Q: The target is a DUF397 domain-containing protein from the Patescibacteria group.

Target sequence: MKHKKNFAVNDGDFKKSSWSKNNPKTCVMVAVKPEGVAVRDSKDPAKQTLFFDHDEWTAFVKGVEGGEFR

Starting minibinder: SDDDDVLDPGGFSRRDRRGALNIIASLFEDLKDPESAAELRRAAEEPTPANVHAAVRRVAKRHPVLRGIPFDKMSPRQALMAMFAGAMAMAAS

A: All structures and binding outcomes here are computational predictions, not measurements.

Q: Binder A85, in helix 4, rests against target F60 and F69. Which way does A85→Y move predicted binding?

A: Neither way, so the starting design remains the incumbent. The tyrosine reaches target V61 and hydrogen-bonds to E65, but binder E29 loses its salt bridge to target K43, and binder M88 leaves target V64. The gains and losses may cancel.

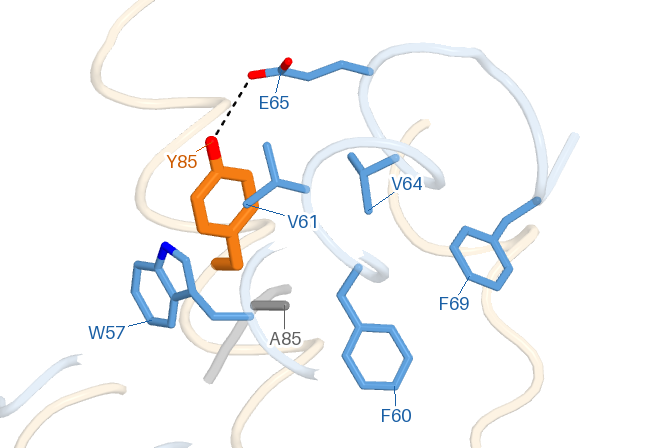
A85→Y, with the old side chain gray, the new one orange, and target residues including F60, V61, E65 and F69 blue. Each close-up shows one of several predicted models, with close polar atoms joined by dashes; only those that persist from model to model count as bonds in the text.

Q: Binder A20, in helix 1, touches target L50. Does A20→F make the modelled binder stickier?

A: Yes, it is predicted to be stickier and becomes the incumbent. The ring meets both L50 and F52 on the target, probably covering a hydrophobic strand surface that alanine cannot span. Binder S26 also gains a backbone hydrogen bond to target K43.

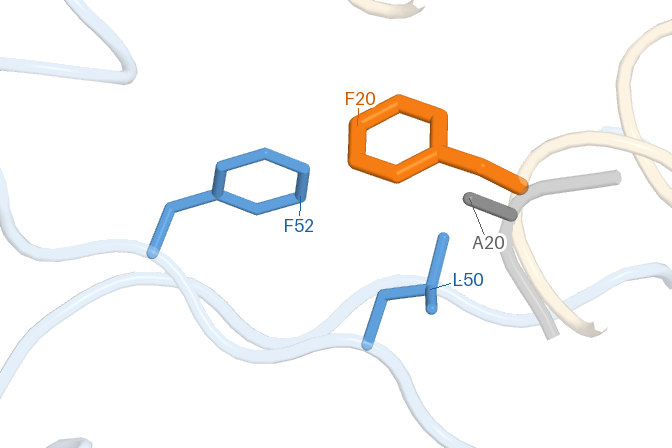
A20→F beside target L50 and F52.

Q: Binder A92, in helix 4, only grazes target S20. Is A92→S expected to bind worse than the incumbent?

A: No, the predictions are comparable, and the edit is not kept. Serine merely brushes target W19, suggesting that either small side chain contributes little at this edge.

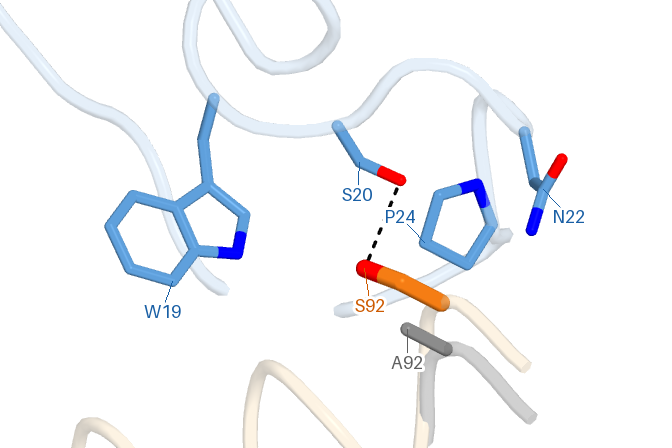
A92→S near target W19, S20, N22 and P24.

Q: Binder I69, in a loop, leans on target F69. Does I69→F weaken or strengthen the computed grip?

A: Neither, the computed grip is essentially unchanged, so isoleucine stays. The new ring meets the same target residue, which seems equally well served by either hydrophobic partner.

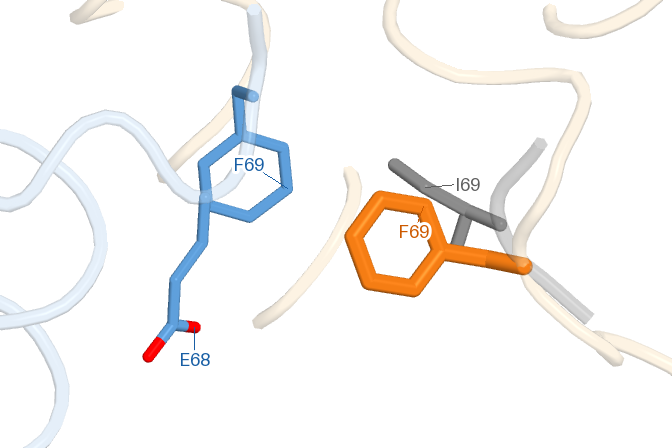
Binder I69→F beside target E68 and F69.

Q: Binder A82, in helix 4, scarcely reaches target F69. In which direction does A82→F shift predicted binding?

A: There is no clear shift, and the incumbent stands. Phenylalanine settles against target F69, and binder R77 gains a hydrogen bond to the backbone of target F51. The contacts do not explain why these additions bring no benefit.

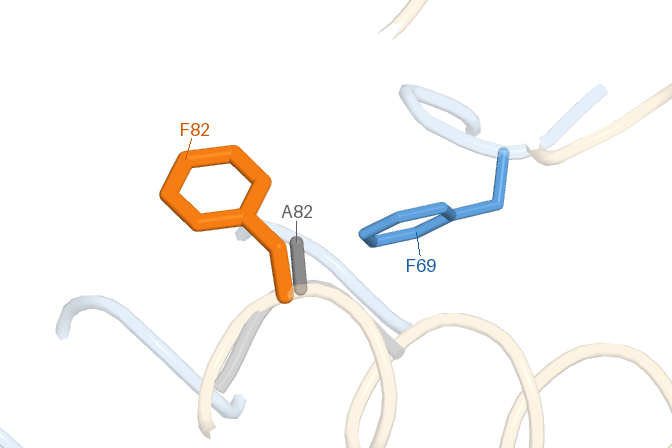
A82→F next to target F69.

Q: Binder D30, in helix 1, hydrogen-bonds to the backbone of target C27 and forms a salt bridge with target K43. Is D30→S predicted to be stickier?

A: No, less sticky in the model, so aspartate stays. Serine only skims target K25 and C27, while target K43 also loses its salt bridge with binder E29 and its backbone hydrogen bond with binder S26. A short, neutral side chain probably cannot hold this polar network together.

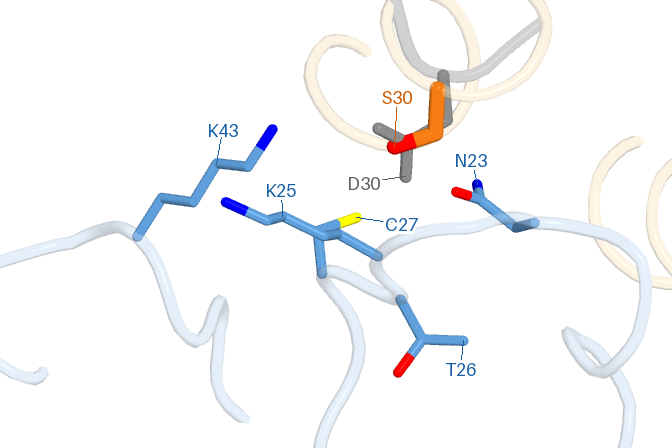
D30→S with target K25, C27 and K43.

Q: Binder G86, in helix 4, has only glancing contact with target F69. Does G86→A bind worse in the prediction?

A: No, predicted binding is similar, and glycine is retained. The added methyl group touches target F69, but perhaps buries too little surface to matter.

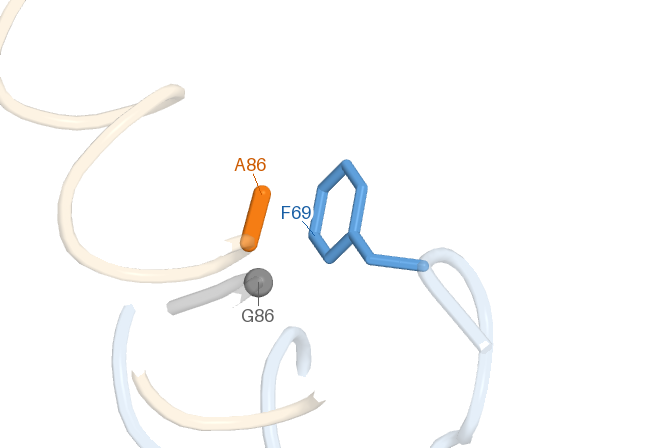
G86→A near target F69.

Q: Binder L27, in helix 1, lies against target T26, C27 and V28. Does L27→V loosen or tighten the modelled grip?

A: It tightens the modelled grip, and this variant becomes the incumbent. Valine itself hardly reaches target C27 and V28. Elsewhere, binder F84 gains contact with target F52, binder M88 meets target T26, and binder R77 hydrogen-bonds to the backbone of target F51. The smaller residue may let helix 4 seat better.

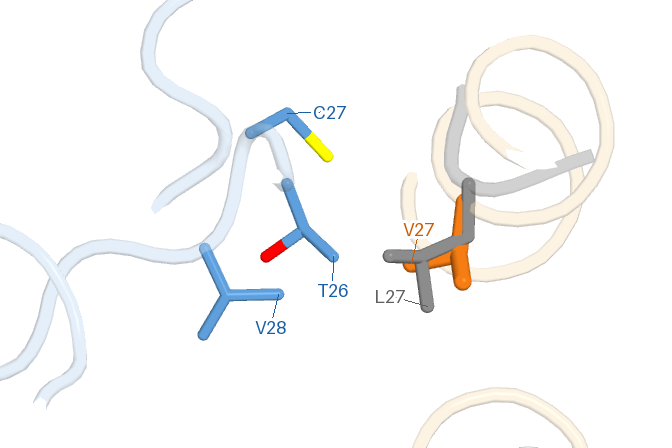
L27→V facing target T26, C27 and V28.

Q: Binder F12, in a loop, has no consistent contact with the target. What does F12→M do to predicted binding?

A: It stays about level, and the edit is dropped. Methionine finds no lasting partner either, which may be why, although binder F84 does lose contact with target F52.

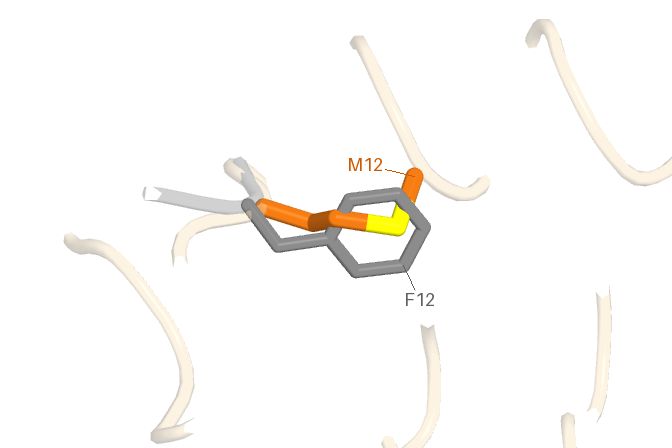
F12→M, with no target residue close enough to show.

Q: Binder G19, in helix 1, just brushes target Q48 and L50. Should G19→I make the binder stickier?

A: Yes, it is computed to be stickier and takes over as the incumbent. Isoleucine rests on target Q48, and binder D16 now meets target L50, though binder I23 and R77 give up some contacts. The side chain plausibly fills empty space, and replacing glycine may also steady the helix.

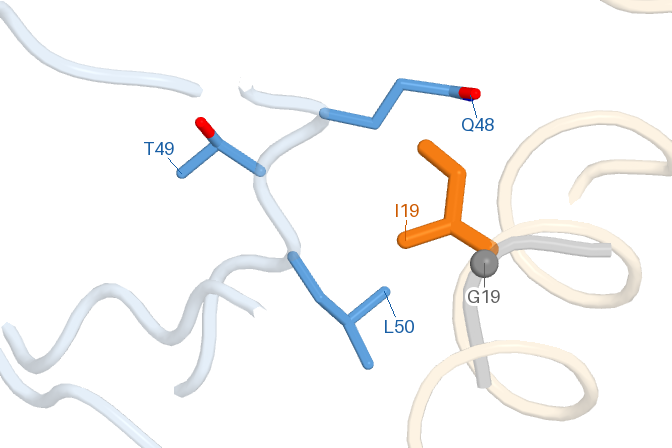
G19→I alongside target Q48, T49 and L50.

Q: Binder M88, in helix 4, nestles among target W19, T26, V28, F60 and V64. Is M88→E a poorer predicted binder than the incumbent?

A: Yes, it is predicted to be worse, so methionine stays. Of those partners, glutamate keeps only W19. This largely hydrophobic pocket probably cannot repay the cost of stripping water from a carboxylate.

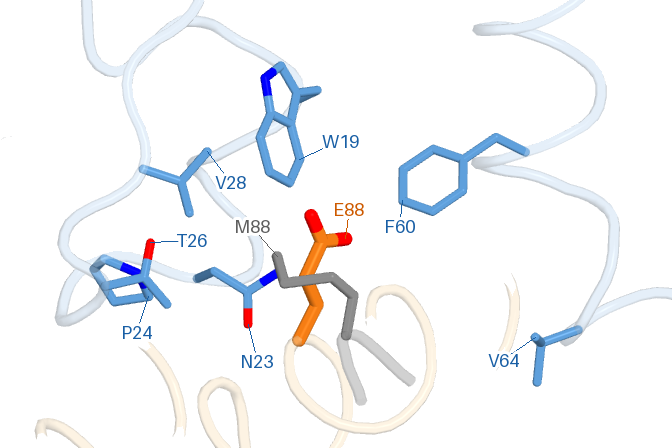
M88→E among target W19, T26, V28, F60 and V64.

Q: Binder loop residue G10 has no stable target contact, while binder F12 by now touches target L50. Together, do G10→E and F12→V weaken or strengthen the expected grip?

A: They strengthen the expected grip, and both enter the incumbent. Neither new residue holds a contact with the target, though binder R77 regains its hydrogen bond to the backbone of target F51. The local contacts do not explain the gain, and neither edit can be credited alone.

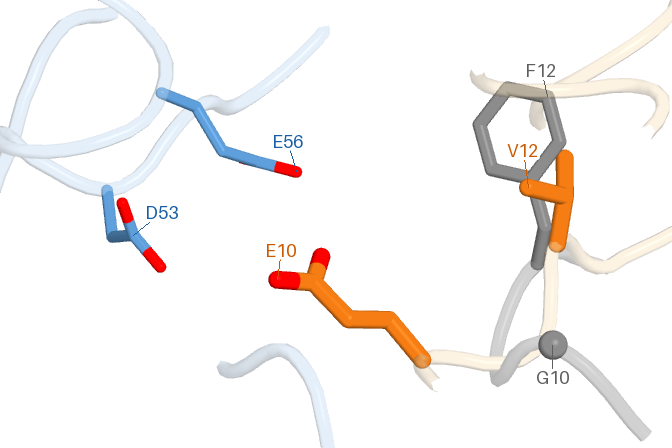
G10→E and F12→V, with the old binder overlaid on the new pose and target D53 and E56 shown.

Q: Binder A85 still sits against target F60 and F69. Which way does A85→Y move predicted binding in this incumbent?

A: Downward: predicted binding deteriorates, and alanine stays. Tyrosine contacts target F60, V64 and F69, but binder F84 and M88 both lose target F60, and binder I23 loses target L50. In both backgrounds the bulky ring seems to disturb other contacts. Earlier, its hydrogen bond to target E65 may have compensated, and here that bond is absent.

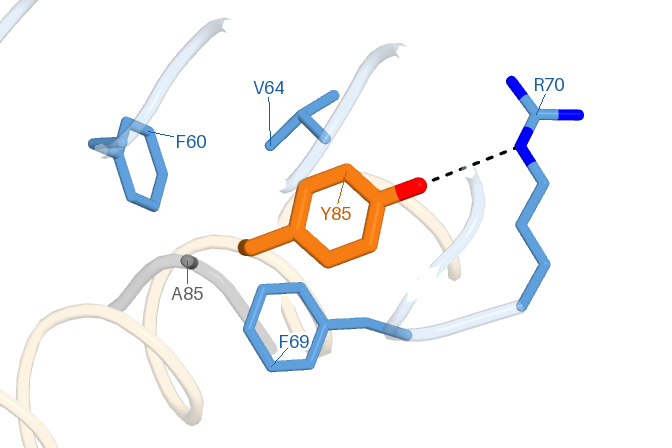
A85→Y amid target F60, V64, F69 and R70.

Q: Binder M81, in helix 4, lies across target F52 and E56. Does M81→Y make the modelled binder stickier?

A: No, it is predicted to be less sticky and is set aside. Tyrosine keeps both partners, adds target F60 and hydrogen-bonds to the backbone of target E56, while binder D16 leaves target L50. A rigid ring may fit less comfortably than flexible methionine, but the contacts alone do not account for the decline.

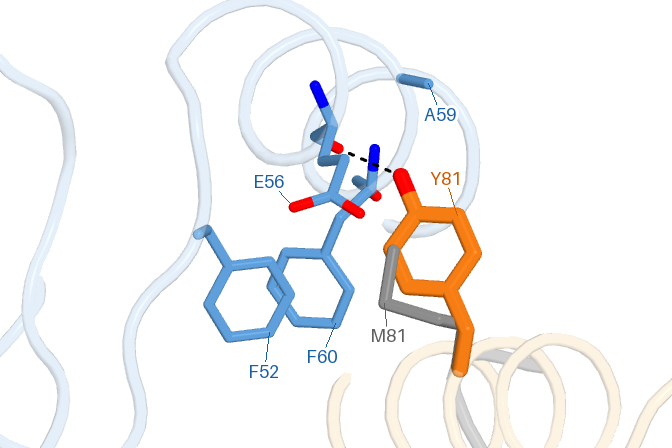
M81→Y against target F52, E56 and F60.

Q: Binder N22, in helix 1, grazes target D41, and binder M88 now contacts target W19, P24, T26, V28, F60 and V64. Is the variant with N22→H and M88→F expected to bind worse?

A: Yes, computed binding is worse, and neither edit is kept. Histidine likewise only grazes target D41. Phenylalanine stays in the pocket, trading target T26 for S17, and binder E29 loses its salt bridge to target K43. The ring may suit the pocket's shape less well, but either edit could be responsible.

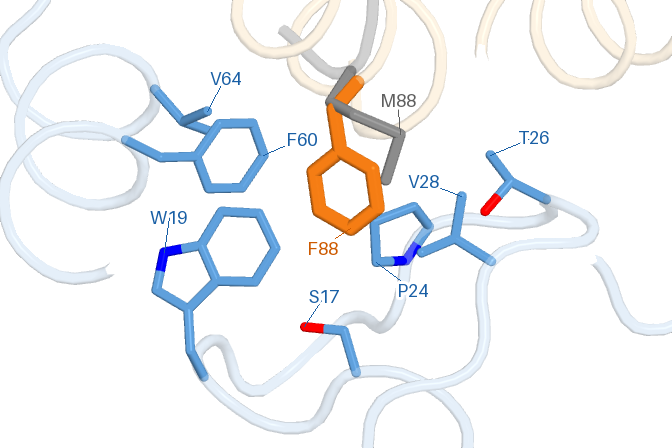
M88→F surrounded by target S17, W19, P24, T26, V28, F60 and V64.

Q: Binder D30 touches target T26 and retains its bonds to target C27 and K43. Does D30→W weaken or strengthen the predicted grip?

A: It weakens the predicted grip, so the incumbent stands. Tryptophan lies along target N23, K25 and T26 without aspartate's polar bonds, and binder S26 and E29 lose their bonds to target K43. As with serine, removing the carboxylate appears to unravel the network, and added bulk does not make up for it.

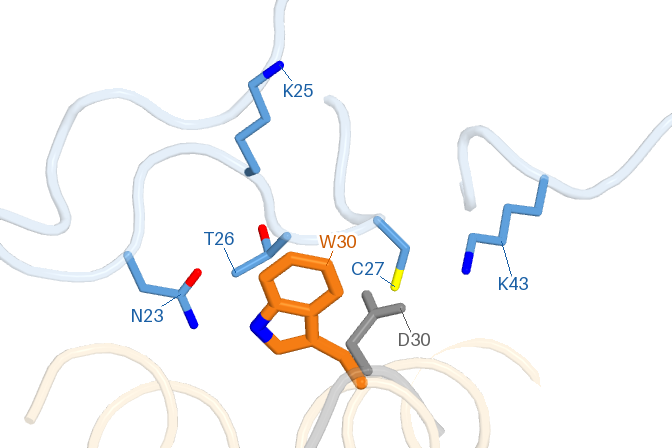
D30→W with target N23, K25, T26, C27 and K43.

Q: Which design comes out best overall?

A: The one carrying G10→E, F12→V, G19→I, A20→F and L27→V. It is predicted to bind far better than the start, and its interface is modelled with confidence.

Final sequence: SDDDDVLDPEGVSRRDRRIFLNIIASVFEDLKDPESAAELRRAAEEPTPANVHAAVRRVAKRHPVLRGIPFDKMSPRQALMAMFAGAMAMAAS

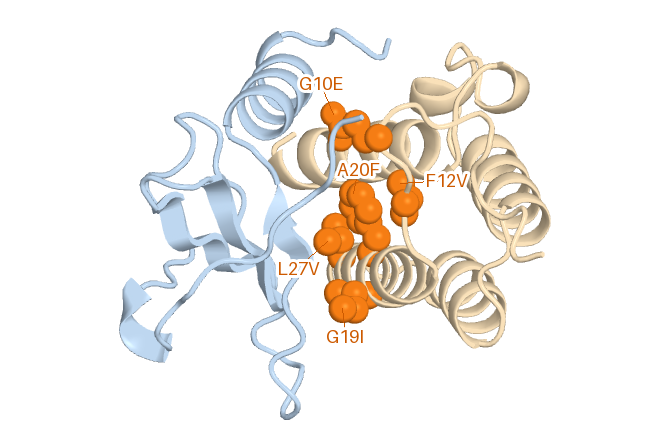
The final complex, with the target pale blue, the binder pale orange, and side chains that differ from the start as orange spheres.

Q: What does this target want from a binder?

A: The predictions favor hydrophobic contact from helices 1 and 4 beside an intact polar network. On binder helix 1, I19, F20 and I23 cover the surface around target L50, and position 27 does better with valine than leucine. Binder S26 hydrogen-bonds to target D41 and K43, while acidic binder E29 and D30 pair with that lysine.

On binder helix 4, the predictions favor flexible methionine at 81 and 88 and small alanine at 85. Together with binder F84, these cover target W19, V28, F52, F60, V64 and F69, and binder R77 adds a salt bridge to target E56.

They argue against replacing binder D30 with serine or tryptophan, burying a negative charge at 88, or putting tyrosine at 81 or 85. Larger side chains at binder 69, 82 and 86, around target F69, bring no predicted gain.